Designing a nanobody against Pcc1

The surface covered by the binder in this study was an almost entirely helical patch of the transcription factor Pcc1 from Agaricomycetes. Two stretches of the chain, far apart in sequence, contributed a mixture of hydrophobic, polar and charged side chains. The binder was a nanobody of 117 residues, with three variable loops, CDR1, CDR2 and CDR3, set on a supporting framework.

The target sequence was: MDSDWHTINIEIPFASNKHALIVKQVIEVDAELQPHAVKRELSVRDDKLIATFRTLTVRLARLTLNGFLENVDLVVRTIEVFGEGAEQKAS

The starting nanobody was: EVQLVESGGGLVQTGGSLRLSCTASGSISSLLSAGWYRQVPGTQYELVAGILLNPGTLYEDSVKGRFTISRDNAKNTLYLQMNSLKPEDTGMYYCAGLGPGETRLSWGQGTQVTVSS

Backbone model:
């Protein structure tokens, strides 16, 4: 019985192309912890971040996706705080 | 809680350079993100540069290539190196930071930068 790599493709929309590029830039700086078992490709199209993960197991796919989404959420919240900073200071 | 103190502002001629410093009462390395804002009084505050979730950096378009943000955890200091300064860079510069679990920025009191022609 041959085993196959598991592939996950996801697209995440953002408020703008600039936001998608910032999120990509921040996330892609992190090195892959298990490069022999997880492969990651990131790109931006229009206002979307496109992520492809290939993993040796379904468990790795789930763990990898969950970690990725948590990181995206943290980056988005950080961008929002900095985007709102001018209003915070003015009030 | 977190207190931020800026220094390094002053008067400089067009084309000159300044380096702003920002120190924190706690560890600067504990901040999720940190950055610099500026304002000419009576105008909107403008984000100049930020370090987002180390080491991602963000620059306002008008300062790209001239300003460099950096963080030195050993000295507990955030820097803004400002080169090729122009009169339009004149303003009050504020250090701002976001700690773990916070939803609002902590702000310094500001340092004045004045660029003369």
């Amino acid at each position: 019985m041959d085993s196959d790599w598991h592939t996950i493709n996801i697209e995440i929309p953002f408020a703008s192309n600039k936001h998608a590029l910032i999120v990509k830039q921040v996330i892609e700086v992190d090195a892959e912890l298990q490069p022999h078992a997880v492969k990651r490709e990131l790109s931006v199209r229009d206002d979307k971040l496109i992520a492809t993960f290939r993993t040796l197991t379904v468990r790795l796919a789930r763990l990898t996706l969950n970690g990725f989404l948590e990181n995206v959420d943290l980056v988005v919240r950080t961008i929002e705080v900095f985007g709102e900073g001018a209003e915070q200071k003015a009030s | 809680e977190v207190q931020l103190v800026e220094s390094g502002g002053g008067l400089v001629q067009t084309g000159g350079s300044l380096r702003l410093s920002c120190t924190a009462s706690g560890s600067i390395s504990s901040l999720l993100s940190a950055g610099w804002y500026r304002q000419v009084p009576g105008t909107q505050y403008e984000l100049v540069a930020g370090i987002l979730l180390n080491p991602g950096t963000l620059y306002e378009d008008s300062v790209k290539g001239r300003f460099t943000i950096s963080r030195d955890n050993a000295k507990n200091t955030l820097y803004l190196q400002m080169n090729s300064l122009k009169p339009e860079d004149t303003g009050m510069y504020y250090c701002a930071g976001l700690g773990p679990g916070e939803t609002r920025l902590s702000w310094g009191q500001g340092t004045q930068v004045t660029v003369s022609s």

Residues are numbered sequentially along each chain, not by an antibody scheme. However believable, all the structures and binding effects here were computed, not measured. Each variant was built on the running best, initially the starting nanobody, and compared with it.

We begin with G35→E/L53→W/P55→M/L105→F: probably a worse binder, by prediction. It put a charge into CDR1 and bulkier side chains into the other two loops. Neither it nor the starting nanobody could be placed reliably on the target, so no contact explained the decline.

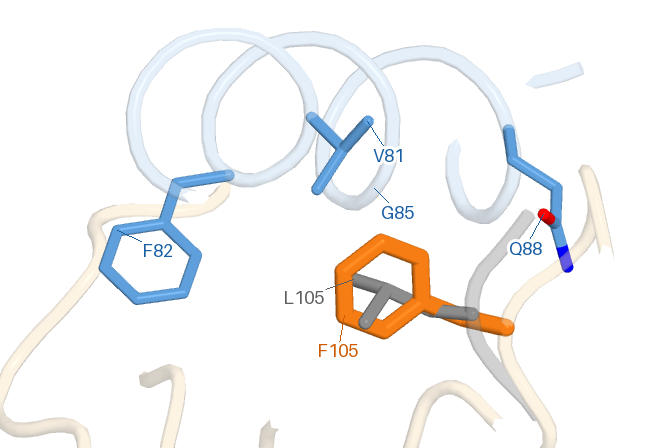
L105→F is shown with the old side chain in gray, the new one in orange, and target residues V81, F82, G85 and Q88 in blue. Only one of the repeated predictions is pictured each time, with dashes for its possible hydrogen bonds; the text goes by what most predictions agree on, which may be fewer bonds.

Computationally, the binder carrying L32→E bound comparably to the running best. Trading leucine for a negatively charged glutamate in CDR1 left the binding position uncertain, and the mutation was not kept.

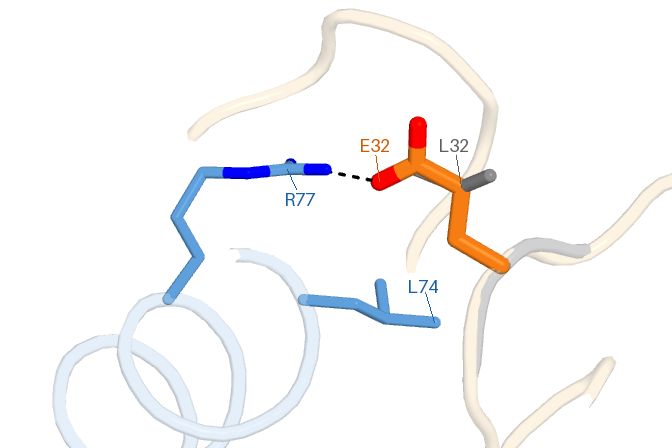
L32→E appears beside target L74 and R77, with the old binder laid onto the new pose.

For this binder, A34→I/L53→V/R104→F/L105→N was predicted to hinder binding. CDR1 gained bulk and CDR2 lost a little, while CDR3 exchanged a charge for an aromatic ring and a leucine for an amide. There was no dependable interface to interpret.

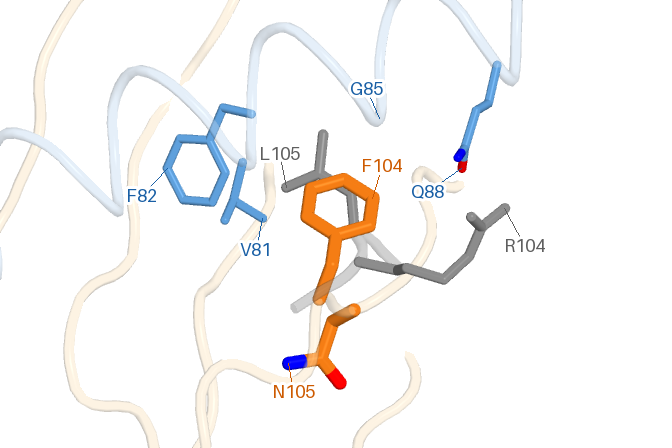
R104→F and L105→N are shown with target V81, F82, G85 and Q88.

In the G35→I/L52→T/L58→D variant, the modelled hold on the target was weaker. A CDR1 glycine acquired a branched side chain, and two CDR2 leucines became polar. Losing hydrophobic surface may have hurt, but with the placement unresolved this remained a guess.

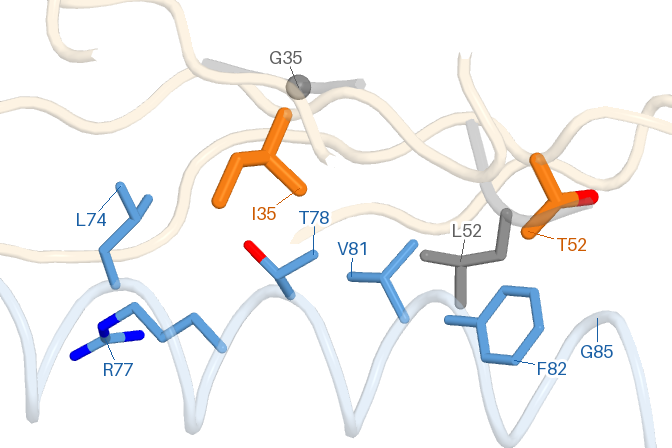
L52→T and G35→I appear with target L74, R77, T78, V81 and F82, the old binder overlaid on the new pose.

When the binder took on G35→R/L52→P/L105→F, the predicted result was a loss of binding. Arginine needs far more room than glycine, proline restricts the backbone, and phenylalanine adds a rigid ring. The complex was too uncertain to show which mattered.

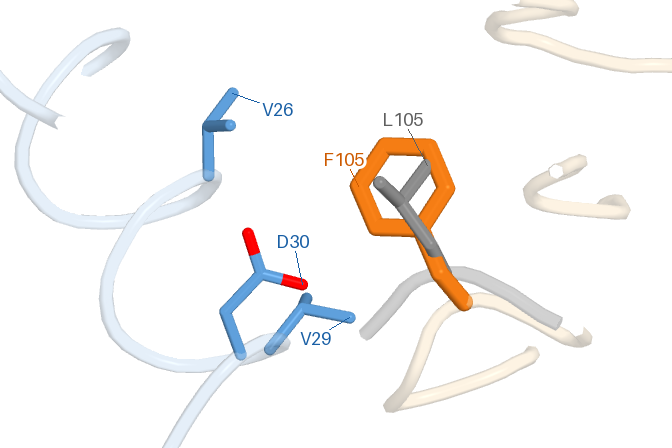
L105→F appears with target V26, V29 and D30, the old binder overlaid on the new pose.

Introducing G35→R/L52→I/T57→V decreased the computed affinity. This time the CDR1 arginine came with two conservative changes in CDR2, a shifted branch and a hydroxyl replaced by a methyl. Again no clear binding position emerged.

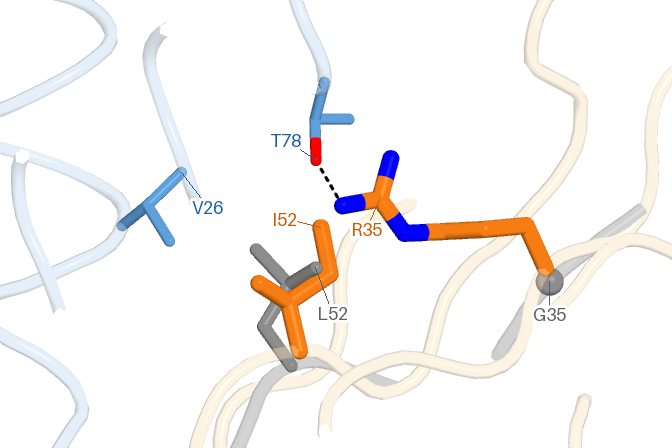
L52→I and G35→R are drawn with target V26 and T78, the old binder overlaid on the new pose.

Next, L105→I: probably a worse binder in the model. This merely moved the branch of a CDR3 side chain closer to the backbone, and there were no trustworthy contacts to account for the cost. The starting nanobody was still the running best.

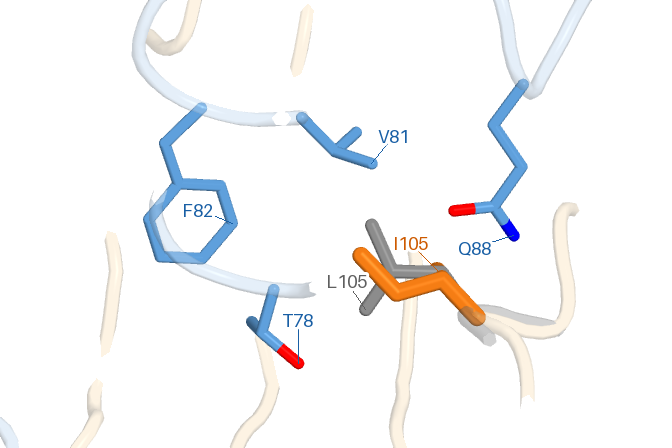
L105→I appears with target T78, V81, F82 and Q88, the old binder overlaid on the new pose.

Computationally, the binder carrying L52→V bound more favorably than the running best, and took its place. The nanobody now had a credible position, with V52 of CDR2 resting against target T78 and F82. Valine is hydrophobic like leucine but one carbon shorter, and it may have let the loop settle against the helix. Because the mutation came alone, the gain could be assigned to it.

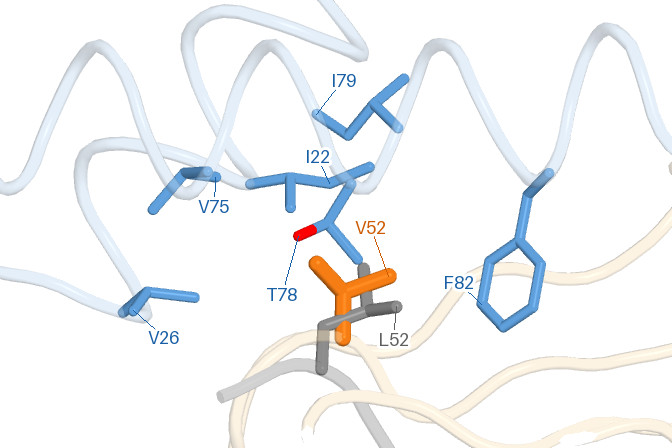
L52→V is shown among target I22, V26, V75, T78, I79 and F82.

For this binder, S33→V/L53→Y/L58→N was predicted to hinder binding severely. Beforehand, binder S33 lay against target F82, binder L53 against target V26, L74 and V75, and binder L58 against target I22. Afterwards the nanobody had no reliable placement. Tyrosine may have crowded a hydrophobic cluster, and asparagine would be a poor partner for isoleucine, but the effects could not be separated.

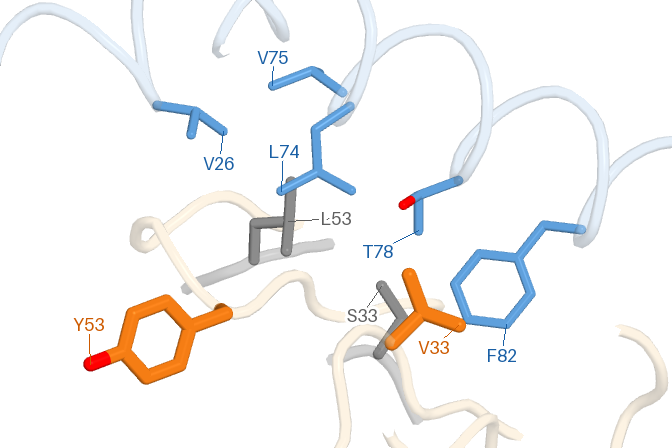
L53→Y and S33→V are laid onto the earlier pose, beside target V26, L74, V75, T78 and F82.

In the S33→G/G35→Y/G56→A/L98→D variant, the predicted hold was far weaker, and the defined pose disappeared. Binder S33 and L98 had leaned on target F82 and V81 respectively. Binder G35 had grazed target F82, and binder G56 had skimmed target I22, Q25 and V26. Plausibly, aspartate was unwelcome beside a valine, or the glycine sites lacked room for larger residues.

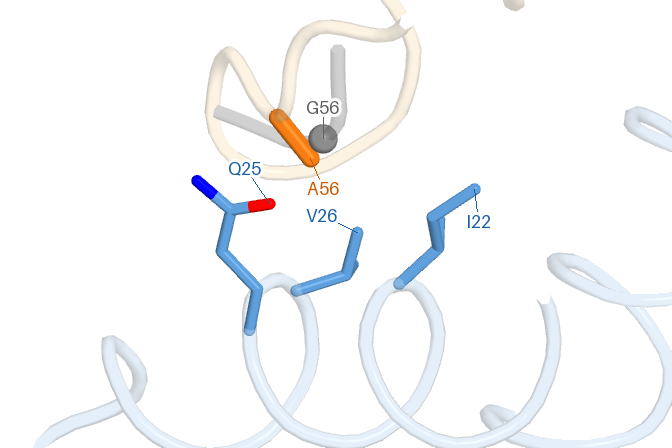
G56→A is laid onto the earlier pose, beside target I22, Q25 and V26.

When the binder took on L31→F/P55→V/L58→F, predicted binding improved, and all three mutations were carried forward. Position 31 made no lasting contact in either form. Binder P55 had touched target Q25 and V29, with a backbone hydrogen bond to Q25; valine kept only V29, while binder T57 gained a backbone hydrogen bond to Q25. Binder F58 met target I22, as leucine had, and binder L98 gained packing against target F82 as binder V52 lost it. Removing proline may have let CDR2 rearrange, and phenylalanine offered a broader hydrophobic face, though neither was tested alone.

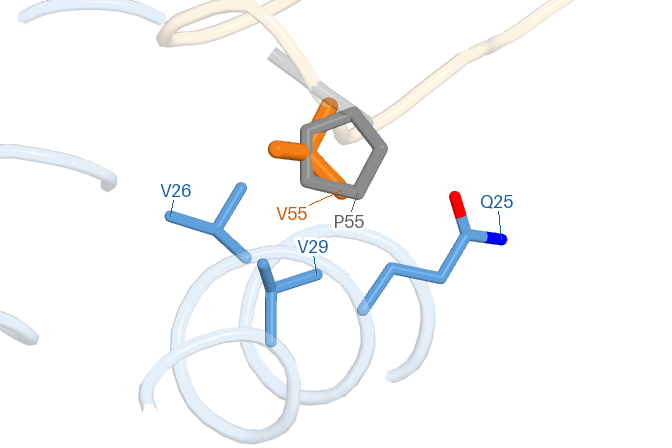
P55→V is shown with target Q25, V26 and V29.

Introducing L32→E/G99→K/T103→N/R104→L increased the computed affinity and gave a new running best. Three of the new residues converged on target R77. Binder E32 lay against it and formed a salt bridge, and binder K99 made a backbone hydrogen bond to it, both from positions that had lacked steady contacts. Binder N103 also hydrogen-bonded to it, whereas threonine had only brushed target V81. Binder L104 rested on target Q88, as arginine had.

Elsewhere, binder S33 moved from target F82 to a hydrogen bond with target T78, binder V52 exchanged target I22 for L74, and binder Y37 lost its packing against target G85. Surrounding the positive arginine with polar partners offered a likely explanation for the gain. Recall that L32→E had made little difference to the starting nanobody, which suggests that the glutamate needed the rest of the interface to position it.

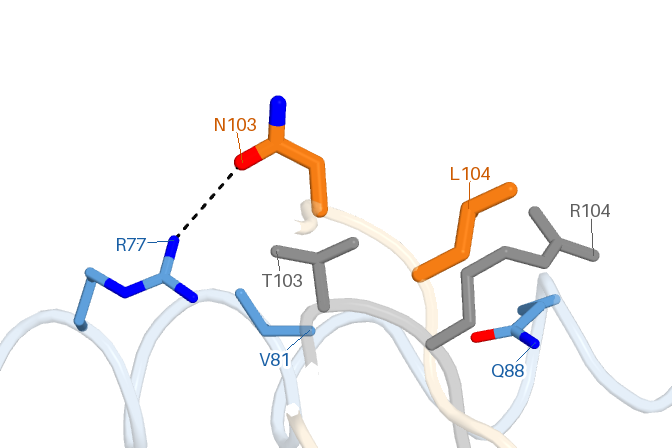
R104→L and T103→N are shown with target R77, V81 and Q88.

Then N54→S: probably a neutral change, by prediction. The CDR2 asparagine had only grazed target D30, and serine made similarly faint contact with target D30 and L74. One small polar residue seemed as suitable as the other at this marginal site, and the running best kept N54.

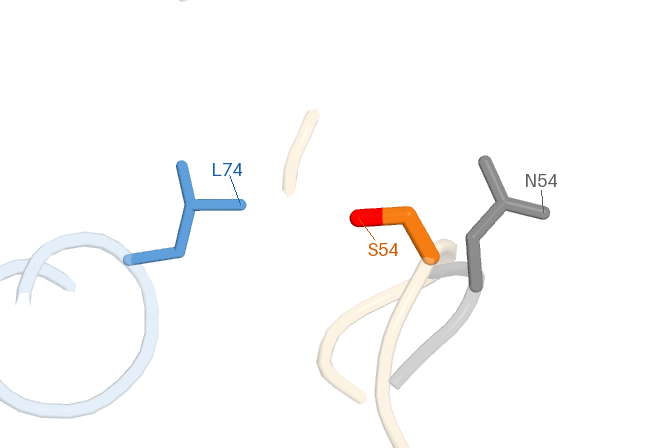
N54→S is shown beside target L74.

Computationally, the binder carrying E32→L/A34→M/V55→A/L104→R bound far less favorably than the running best. The salt bridge to target R77 vanished, leaving binder L32 just touching target L74. Binder A55 met target V26 and V29, where valine had by now reached V26 and N71. Binder position 34 still grazed target F82, and position 104 still rested on target Q88, but binder S33 lost its hydrogen bond to target T78. The missing charge pair was one suspect among several.

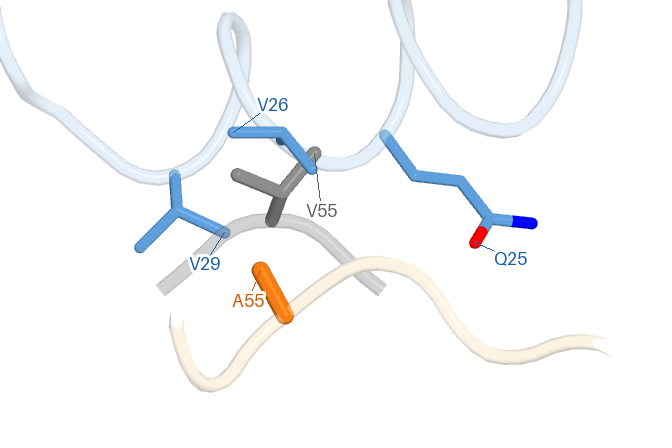
V55→A appears with target Q25, V26 and V29, the old binder overlaid on the new pose.

For this binder, E32→L alone was predicted to hinder binding greatly. Leucine could not pair with target R77 and only brushed target L74. The effect spread to CDR2, where binder V52, V55 and F58 lost their packing against target L74, N71 and V26 respectively. New contacts, including binder L53 with target V26, did not compensate. This isolated the value of the glutamate, whose salt bridge probably helped to orient the whole nanobody.

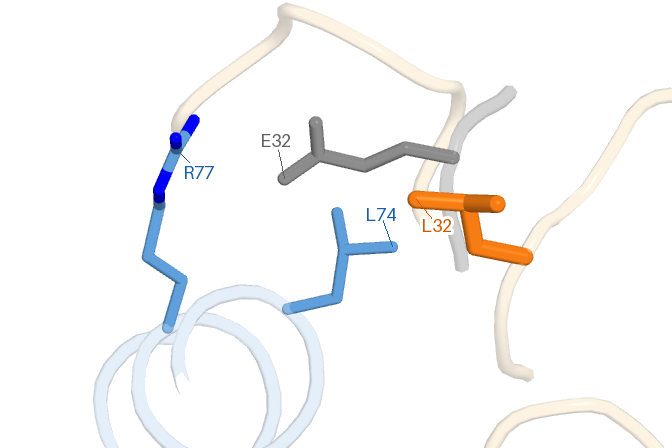
E32→L is shown with target L74 and R77.

In the G35→I/V52→N/T57→K/K99→D variant, the modelled hold was much weaker, with no convincing pose. Binder V52 had nestled among target V26, L74, V75 and T78, a largely nonpolar setting that would probably suit an amide poorly. Binder K99 had made its backbone hydrogen bond to target R77, while binder G35 and T57 had touched the target only lightly. Any of the four mutations could have contributed.

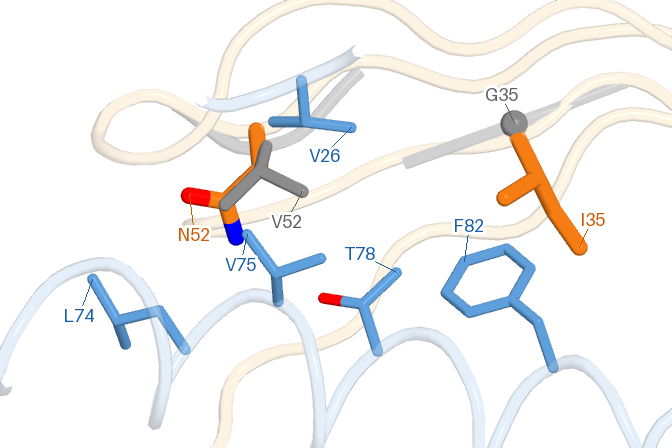
V52→N and G35→I are laid onto the earlier pose, beside target V26, L74, V75, T78 and F82.

When the binder took on E32→W/N54→E/G101→D/L104→A, the result was a large predicted loss of binding. Tryptophan lay against target L74 but gave up the salt bridge, and neither new acid replaced it: binder E54 lost even the faint contact with target D30, and binder D101, like glycine before it, merely grazed target R77. Binder A104 only skimmed target V81 and Q88. Negative charge apparently had to be precisely placed to help.

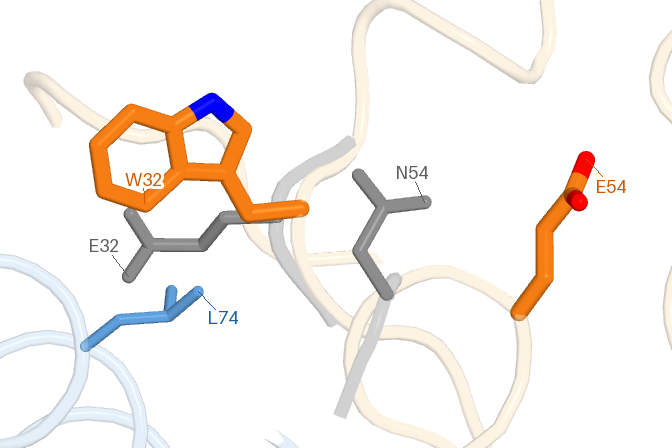
E32→W and N54→E appear with target L74, the old binder overlaid on the new pose.

Introducing F58→R/A96→Y/G97→D/L104→I sharply decreased the computed affinity and left the placement uncertain. Binder F58 had spread across target I22, Q25, V26 and T78, binder A96 and G97 had just reached target F82, and binder L104 had rested on target Q88. Bringing charges and a bulky ring up to these hydrophobic surfaces probably disrupted their fit.

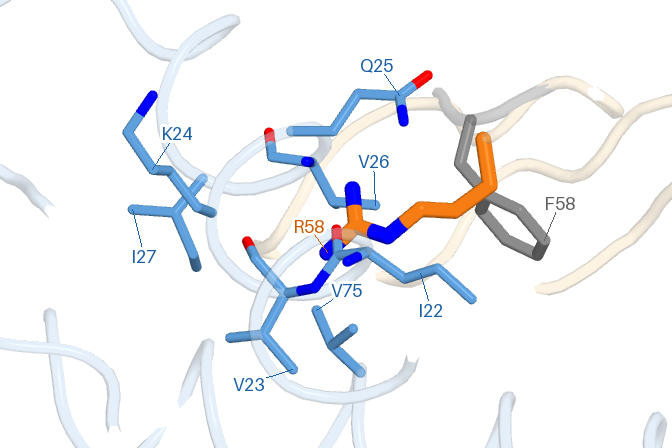
F58→R is laid onto the earlier pose, with target residues including I22, Q25, V26 and V75.

Now A34→M/V52→I/N103→T/L104→R: probably a much worse binder, by prediction. Binder I52 kept target L74, V75 and T78 but lost V26. Position 103 exchanged its hydrogen bond to target R77 for a backbone hydrogen bond to target Q88, which binder R104 now scarcely reached. Binder M34, like alanine, grazed target F82. Several modest disturbances may have added up.

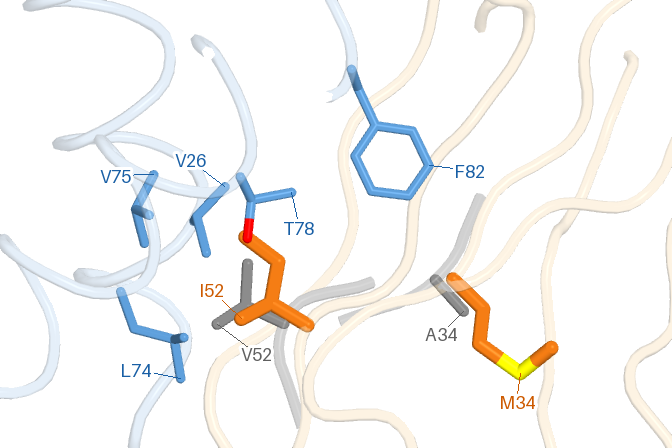
V52→I and A34→M are shown with target V26, L74, V75, T78 and F82.

The best design overall therefore carried L31→F/L32→E/L52→V/P55→V/L58→F/G99→K/T103→N/R104→L. It was predicted to bind far better than the starting nanobody, although confidence in its modelled interface was only moderate.

Its sequence was: EVQLVESGGGLVQTGGSLRLSCTASGSISSFESAGWYRQVPGTQYELVAGIVLNVGTFYEDSVKGRFTISRDNAKNTLYLQMNSLKPEDTGMYYCAGLKPGENLLSWGQGTQVTVSS

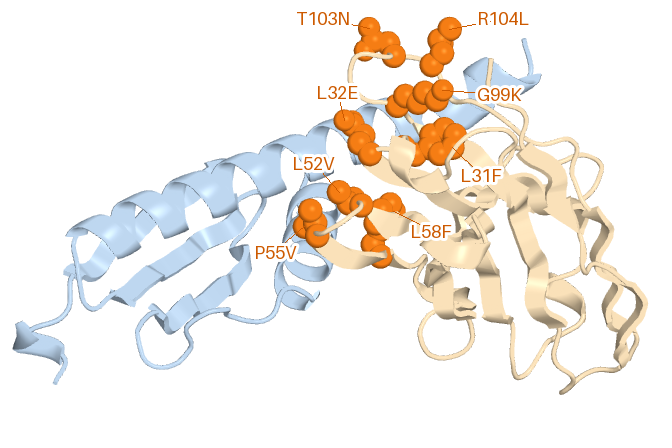
The whole final complex shows the target in pale blue and the binder in pale orange, with side chains that differ from the start as orange spheres.

So what did this target want from a binder? The predictions favored a compact hydrophobic residue at binder position 52, where valine fitted among target V26, L74, V75 and T78, and a glutamate at binder position 32 to pair with target R77. Single mutations supported both choices. On less direct evidence, they favored further hydrogen bonds to R77, from binder N103 and through backbone contacts at K99 and E102, and a small polar side chain at binder position 33 to bond with target T78.

Around these, the favored interface was largely hydrophobic. An aromatic ring at binder position 58 covered target I22 and V26, a valine at position 55 met target V26 and N71, and leucines at positions 98 and 105 covered target V81 and F82. The binder's unchanged framework residues Y37, Y45, L47, Y94 and W107 extended the contact from target F82 to K89.

The predictions argued against a hydrophobic replacement for binder E32. They also disfavored polar or charged residues at binder positions 52, 58 and 98, and every replacement tried for binder G35, although those mutations were only ever seen alongside others.